A minibinder against Lachnospiraceae dihydrofolate reductase

The target is dihydrofolate reductase from Lachnospiraceae: MILIAAVDSAWAIGKGGRLLVKIPRDQKLFLEETLGKTVIMGRKTFLDLPGQQPLYGRRNIVLSRSPEFAPKGVTVCHSIGEVLREVRELPRDEVFVCGGESIYRDFLPYADSAEITKIDYLYDGDRFFPNLDRDSEWELTRESEEETYFDLPFSFCRYERKSGGMRIE

The starting binder is an 83-residue miniprotein: MSLSPAEQRARELARRFADEFEGLSVFADVFAQVMRDFINGEIEAENAWNGGEEFALAMPEEFSEEHRRQLDDAFEAYLEEQR

Computed backbone of the complex, before any changes:
Amino acid sequence: MILIAAVDSAWAIGKGGRLLVKIPRDQKLFLEETLGKTVIMGRKTFLDLPGQQPLYGRRNIVLSRSPEFAPKGVTVCHSIGEVLREVRELPRDEVFVCGGESIYRDFLPYADSAEITKIDYLYDGDRFFPNLDRDSEWELTRESEEETYFDLPFSFCRYERKSGGMRIE
Amino acid sequence: MSLSPAEQRARELARRFADEFEGLSVFADVFAQVMRDFINGEIEAENAWNGGEEFALAMPEEFSEEHRRQLDDAFEAYLEEQR
């Protein structure tokens, strides 16, 4: 299970329910990594997708406590345990957690790695990814060369959980 | 029931794009399949438009500004008609 996110210098992921910035190179990487695989997201994140439509070519799992939430083309789960059972037989490197804040926090114990796009800027964000640089269970294992979008520096980082993600039997 | 002119234009564009992009690259093949899935009624117009734009970002050398304008114009017109 892989967490995937873009964060600013303070590990912010969004403001007012929206992404801080859209970087085409990061959108391309997200597509390359997730195509043909499984994506897990919260209801709020799903409703913020363009047109409130599932991501094409991926198995979309949405975690929602709302019993009436049933969009077409989506697998709806009502608990973390239900999600974990749904993906139990899938290759763990083919399951991606895509946010938001509460979903990243809730799935952090179960994740093996995190693919983090680090944007070298400080936005006024109100939603955050757990700061892995301050988590002793996590280690930065790869960092790309710096790229720019206009004058905005960013890099792709891989973090790995030292003991691996928890499993459900 | 006959197709409206906006729906006919969106379906005709999708057919042309499917034929034009198939075989150019891995992402162009998936883009072509998005267009075919729309033509075949497997996905709705809004999903085809959003999916098409996502894969277009992955093939900037194959997918021109003119292609983007055509995609947006045809699908926006069709979706406006459905309101």

The site on the target combines a helix, bearing Gln27, Lys28, Leu31 and Glu32, with loops that supply Leu35 and the stretch from Pro50 to Arg58, including Tyr56. The binder meets it with its second and third helices and the loop between them. All structures and binding effects described here are computed, and none has been measured. Each design is made from the best so far, the incumbent, and compared with it.

1. The first design has tyrosine in place of Phe27, a second-helix residue that lies against the target's Leu31 and Glu32. The mutation is predicted to be neutral and is not kept. The new ring rests on the target's Leu35 instead, perhaps exchanging one hydrophobic contact for another of similar worth.

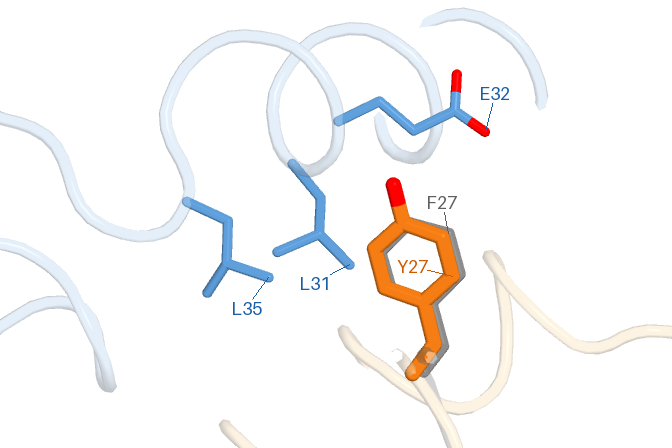
Tyrosine in place of Phe27 near target Leu31, Glu32 and Leu35, with the old side chain gray, the new one orange and target residues blue. Here and below, any dashes link polar atoms that lie close in one sampled model; some don't hold up in repeat predictions, and the text doesn't count them.

2. Tyrosine goes in place of Glu54, which reaches from the third helix to touch the target's Leu31 and form a salt bridge with its Arg58. This design scores below the incumbent. The complex cannot be modelled reliably, but loss of the charge pairing is a plausible cause.

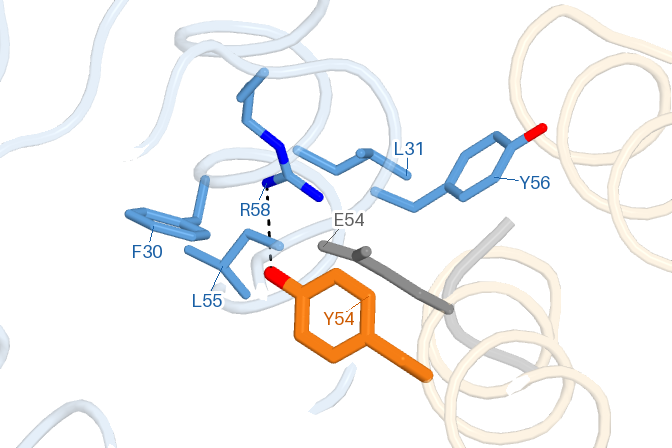
Tyrosine in place of Glu54, with target Phe30, Leu31, Leu55, Tyr56 and Arg58.

3. Next comes valine in place of Phe55, a third-helix residue in contact with the target's Leu31, Leu35 and Tyr56. Predicted affinity is much higher, and this becomes the incumbent. Of those partners, valine keeps only Leu31. The binder's Val30 now reaches the target's Leu35, while Glu54 leaves Leu31. The ring may have been too bulky for the two surfaces to settle together, whereas valine stays hydrophobic in less space.

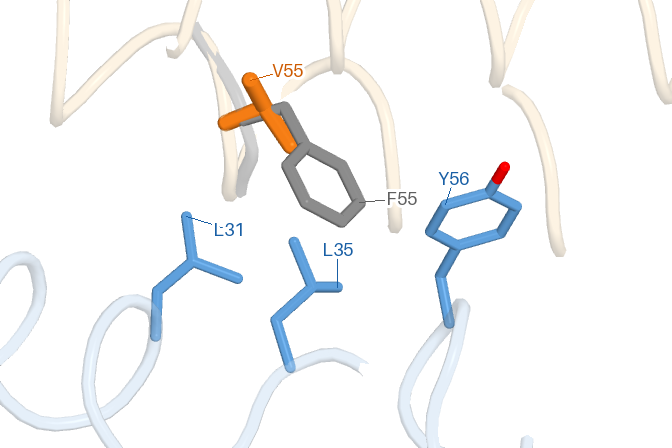
Valine in place of Phe55, with target Leu31, Leu35 and Tyr56.

4. This design carries aspartate in place of Glu46, which sits early in the third helix beside the target's Gln53. It ranks level with the incumbent, so glutamate stays. The shorter acid still touches Gln53, and the binder's Glu54 regains the target's Leu31. The extra reach of glutamate seems to matter little.

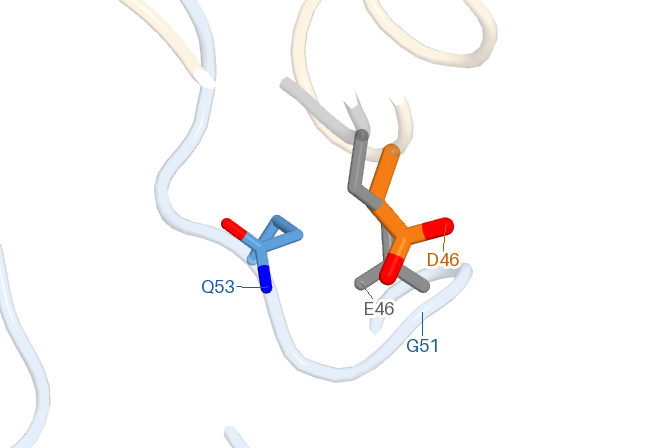
Aspartate in place of Glu46, with target Gly51 and Gln53.

5. Tryptophan is put in place of Ala58, whose methyl group at the end of the third helix meets the target's Lys28. The mutation is predicted to be deleterious. Tryptophan hydrogen-bonds to the Lys28 backbone and spreads over the target's Lys28, Leu31 and Glu32, and the binder's Glu54 regains Leu31. However, the binder's Phe27 loses Leu31 and Glu32, and its Leu57 loses the target's Gln27. The indole apparently makes its contacts by displacing its neighbours.

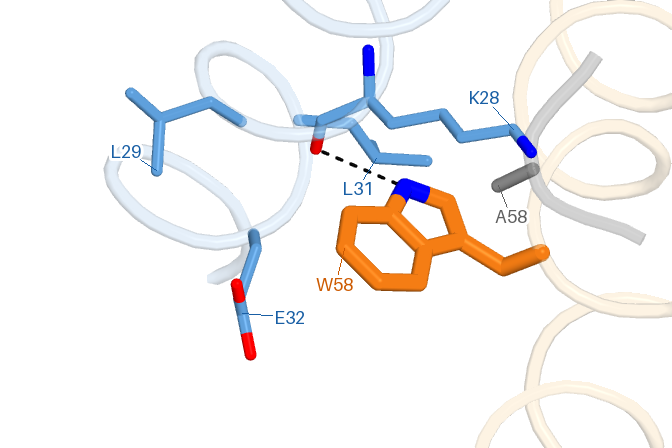
Tryptophan in place of Ala58, with target Lys28, Leu29, Leu31 and Glu32.

6. Two third-helix mutations come together: alanine in place of Asn50 and aspartate in place of Leu57. Asn50 lies against the target's Pro50 and hydrogen-bonds to its backbone, while Leu57 rests on the target's Gln27. The design is far superior by the score, and both mutations are carried forward. Ala50 sits against the target's Pro50 and Gln53, and Asp57 only grazes its Pro24 and Gln27. The binder's Asn47 gains a backbone hydrogen bond to Gln53, although its Glu44 loses a salt bridge to the target's Lys72. Alanine may stabilize the helix, and aspartate may suit a polar edge, but their contributions cannot be separated.

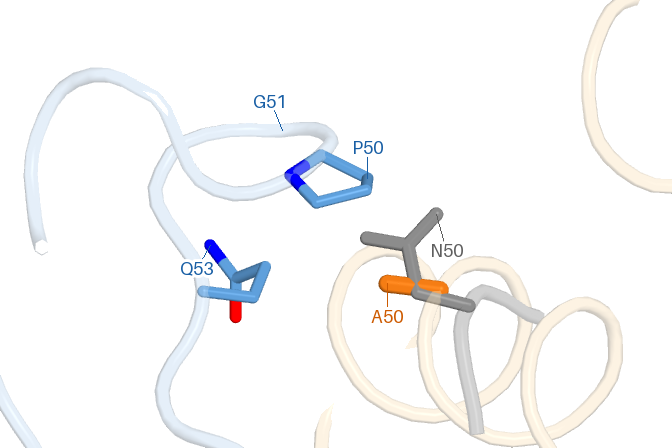
Alanine in place of Asn50, with target Pro50, Gly51 and Gln53.

7. Aspartate stands in place of Asn40, a second-helix residue with no persistent contact to the target. Predicted affinity is essentially unchanged, and the incumbent remains. Aspartate also stays clear of the target, which probably explains why the added charge goes unnoticed.

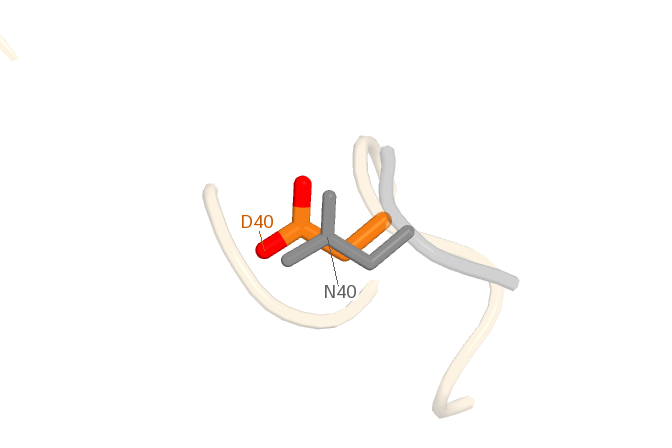
Aspartate in place of Asn40, with no target residue near enough to draw.

8. This design pairs glycine in place of Glu54 with serine in place of Asp57. The former acid pairs with the target's Arg58, and the latter brushes its Pro24 and Gln27. The result ranks far lower, with no dependable binding geometry. Glycine removes the salt bridge and may loosen the helix, though the serine could share the blame.

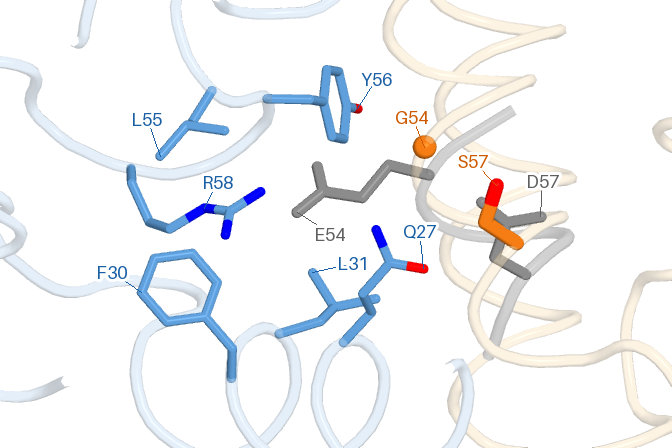
Glycine in place of Glu54 and serine in place of Asp57, with target Gln27, Phe30, Leu31, Leu55, Tyr56 and Arg58.

9. Aspartate goes in place of Ala58, which still meets the target's Lys28. The design scores far below the incumbent, and the binder's placement becomes uncertain. A nearby lysine might seem to invite an acid, but a close-fitting position can make a charge costly to strip of water. Together with the tryptophan result, this suggests a need for something small and nonpolar.

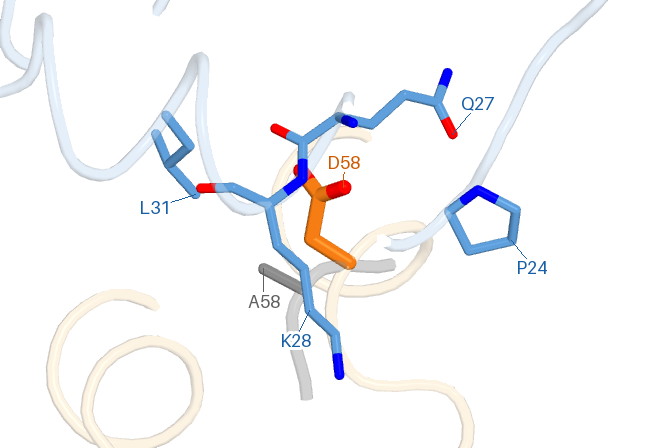
Aspartate in place of Ala58, with target Pro24, Gln27, Lys28 and Leu31.

10. Here glutamine is in place of Ala50, which contacts the target's Pro50 and Gln53. The change is predicted to be neutral, and alanine is retained. Glutamine touches the same residues, so there appears to be room for a longer side chain but no reward for it. Smallness alone is therefore unlikely to explain design 6.

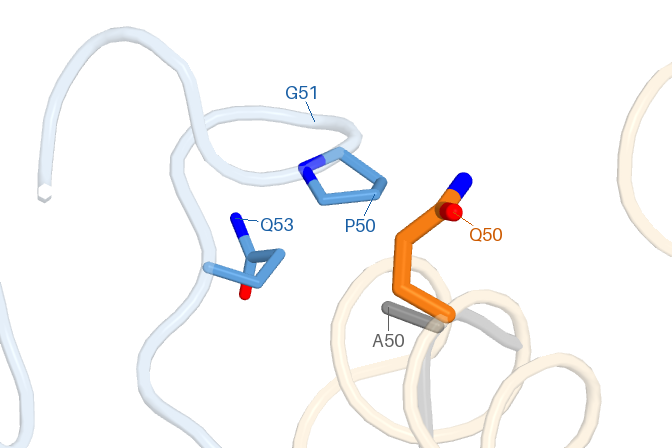
Glutamine in place of Ala50, with target Pro50, Gly51 and Gln53.

11. Arginine is introduced in place of Phe27, whose ring now lies across the target's Lys28, Leu31 and Glu32. Predicted affinity is much lower. No trustworthy arrangement of the complex emerges. Although arginine could in principle pair with Glu32, it would probably bring its charge close to Lys28 and cover Leu31 poorly.

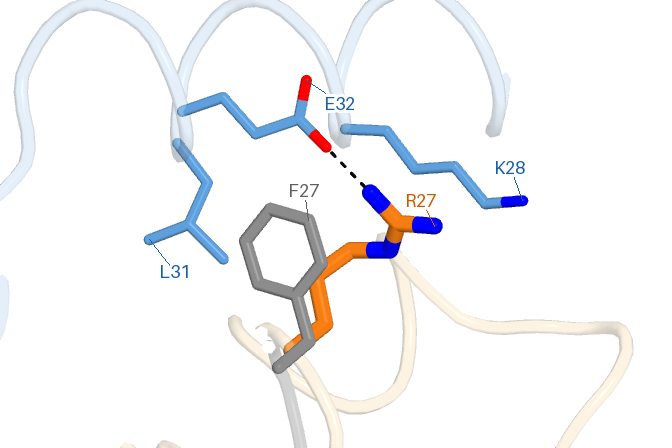
Arginine in place of Phe27, with target Lys28, Leu31 and Glu32.

12. The next design has valine in place of Gln33, in the second helix, and valine in place of Ile43, in the following loop. Gln33 skims the target's Tyr56, and Ile43 sits against it. The pair is predicted to be strongly deleterious. Each valine keeps much the same relation to Tyr56, yet the binder's Ala50 loses the target's Pro50 and its Val55 loses Leu31. Altered packing around the tyrosine may shift the third helix, but neither mutation can be singled out.

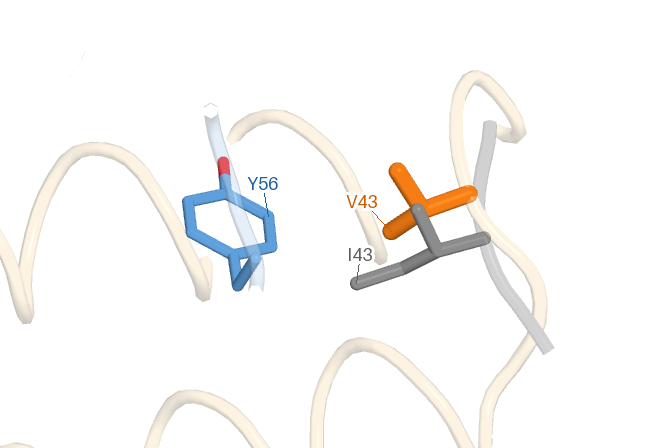
Valine in place of Ile43, with target Tyr56.

13. Lysine in place of Val30 is combined with isoleucine in place of Gln33, both in the second helix. Val30 contacts the target's Leu35, and Gln33 is at the fringe of its Tyr56. The design is inferior by the score. The new side chains have the same partners, so the contacts do not explain the drop. A charge beside Leu35 could be costly, as could a β-branched residue at binder position 33, a feature shared with design 12.

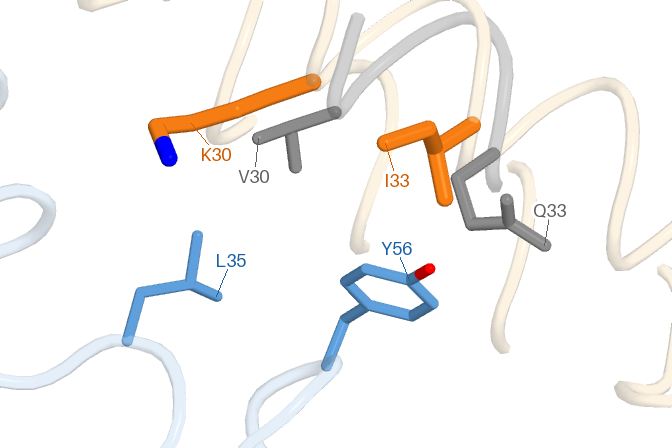
Lysine in place of Val30 and isoleucine in place of Gln33, with target Leu35 and Tyr56.

14. Leucine takes the place of Glu54, the partner of the target's Arg58. This design ranks far lower and yields no reliable model of the complex. Leucine favors helices and has hydrophobic target residues nearby, yet it does not substitute for the acid. The missing carboxylate is common to the tyrosine, glycine and leucine designs, making the salt bridge the likeliest explanation.

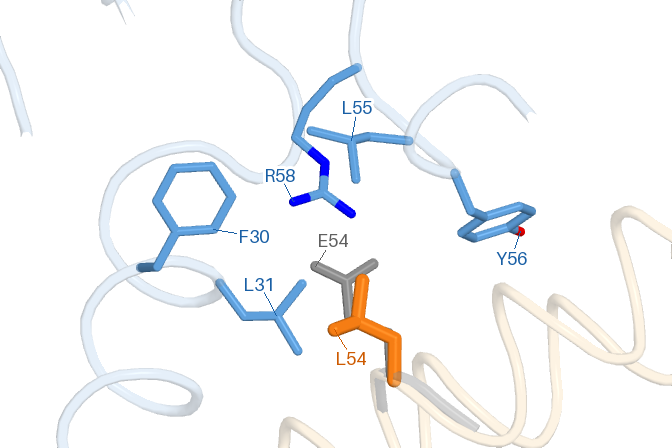
Leucine in place of Glu54, laid onto the earlier design's pose, with target Phe30, Leu31, Leu55, Tyr56 and Arg58.

15. Histidine goes in place of Phe27, over the target's Lys28, Leu31 and Glu32. It scores about the same as the incumbent and is not adopted. Histidine touches Lys28 and Glu32 and hydrogen-bonds to the latter, but leaves Leu31. The polar gain may simply offset the hydrophobic loss.

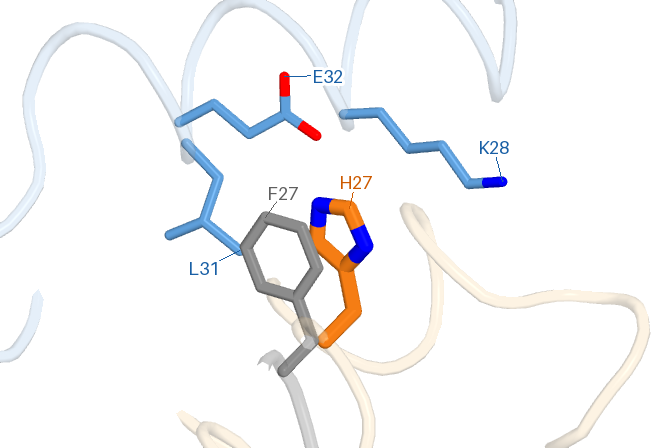
Histidine in place of Phe27, with target Lys28, Leu31 and Glu32.

16. This design has leucine in place of Phe27, at the same patch of target Lys28, Leu31 and Glu32. The mutation is predicted to be beneficial, giving a new incumbent. Leucine keeps Lys28 and Leu31 and lets go of Glu32. A compact aliphatic group probably fits the leucine and the lysine's hydrocarbon stem better than a ring does, without the charge that arginine brings.

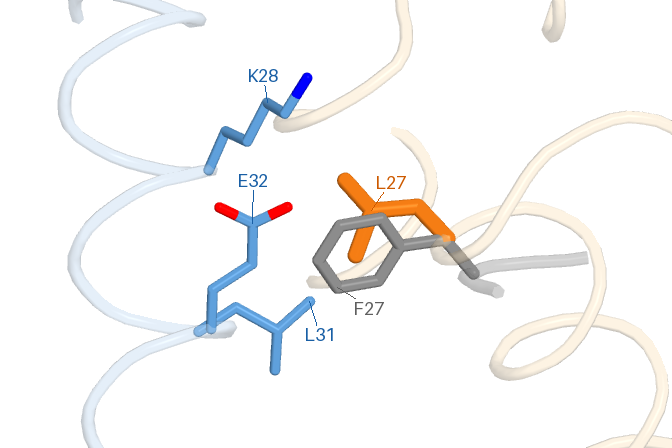
Leucine in place of Phe27, with target Lys28, Leu31 and Glu32.

17. Asparagine is put in place of Glu46, which now both touches and hydrogen-bonds to the target's Gln53. Predicted affinity hardly moves, so the incumbent stands. Asparagine keeps the contact, but the hydrogen bonds to Gln53 from this position and from the binder's Asn47 are lost, while its Glu54 regains the target's Leu31. Neither charge nor length seems critical here.

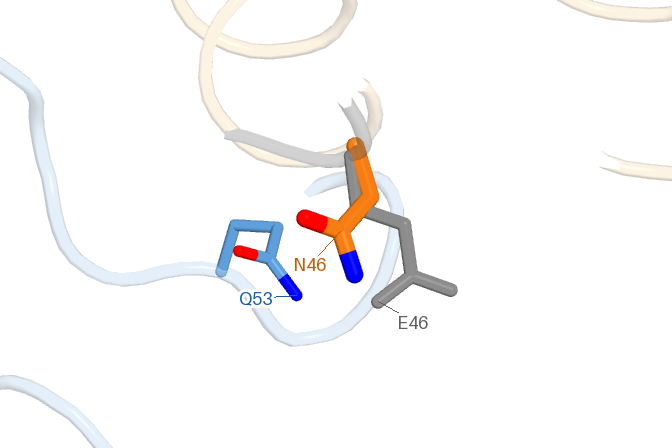
Asparagine in place of Glu46, with target Gln53.

The best overall is design 16, which carries Leu27, Ala50, Val55 and Asp57 and ranks far higher than the start: MSLSPAEQRARELARRFADEFEGLSVLADVFAQVMRDFINGEIEAENAWAGGEEVADAMPEEFSEEHRRQLDDAFEAYLEEQR

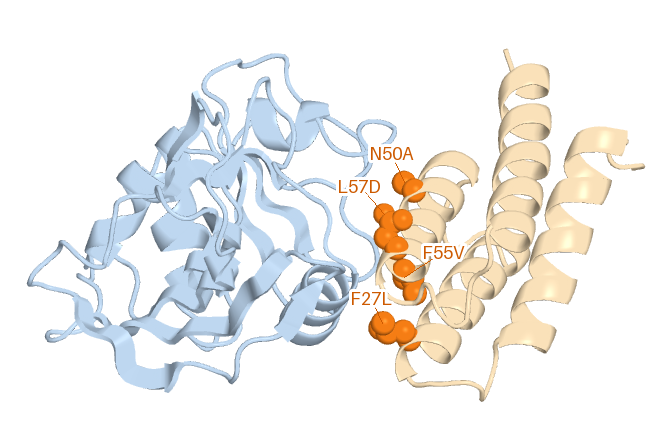
The final complex, with the target pale blue, the binder pale orange and the side chains that differ from the start as orange spheres.

In this confidently modelled complex, the predictions favor modest hydrophobic side chains along the target's helix and adjoining loop: binder Leu27 and Val55 on Leu31, Val30 on Leu35, and Ala58 against Gln27 and Lys28. The target's Tyr56 is held by the binder's Val34 and Ile43, with a hydrogen bond from Asp37. The predictions also favor keeping binder Glu54 opposite the target's Arg58. At the edges, binder Asp57 and Glu44 pair with target Lys22 and Lys72 in the final model, though the worth of these bridges is not isolated. Binder Glu46, Asn47 and Ala50 line the target loop around Gln53, with some latitude at positions 46 and 50.

The predictions disfavor removing the acid at binder position 54, phenylalanine at 55, tryptophan or aspartate at 58, and arginine at 27. Less certainly, since those mutations came in pairs, they also argue against disturbing positions 30, 33 and 43 near the target's Leu35 and Tyr56.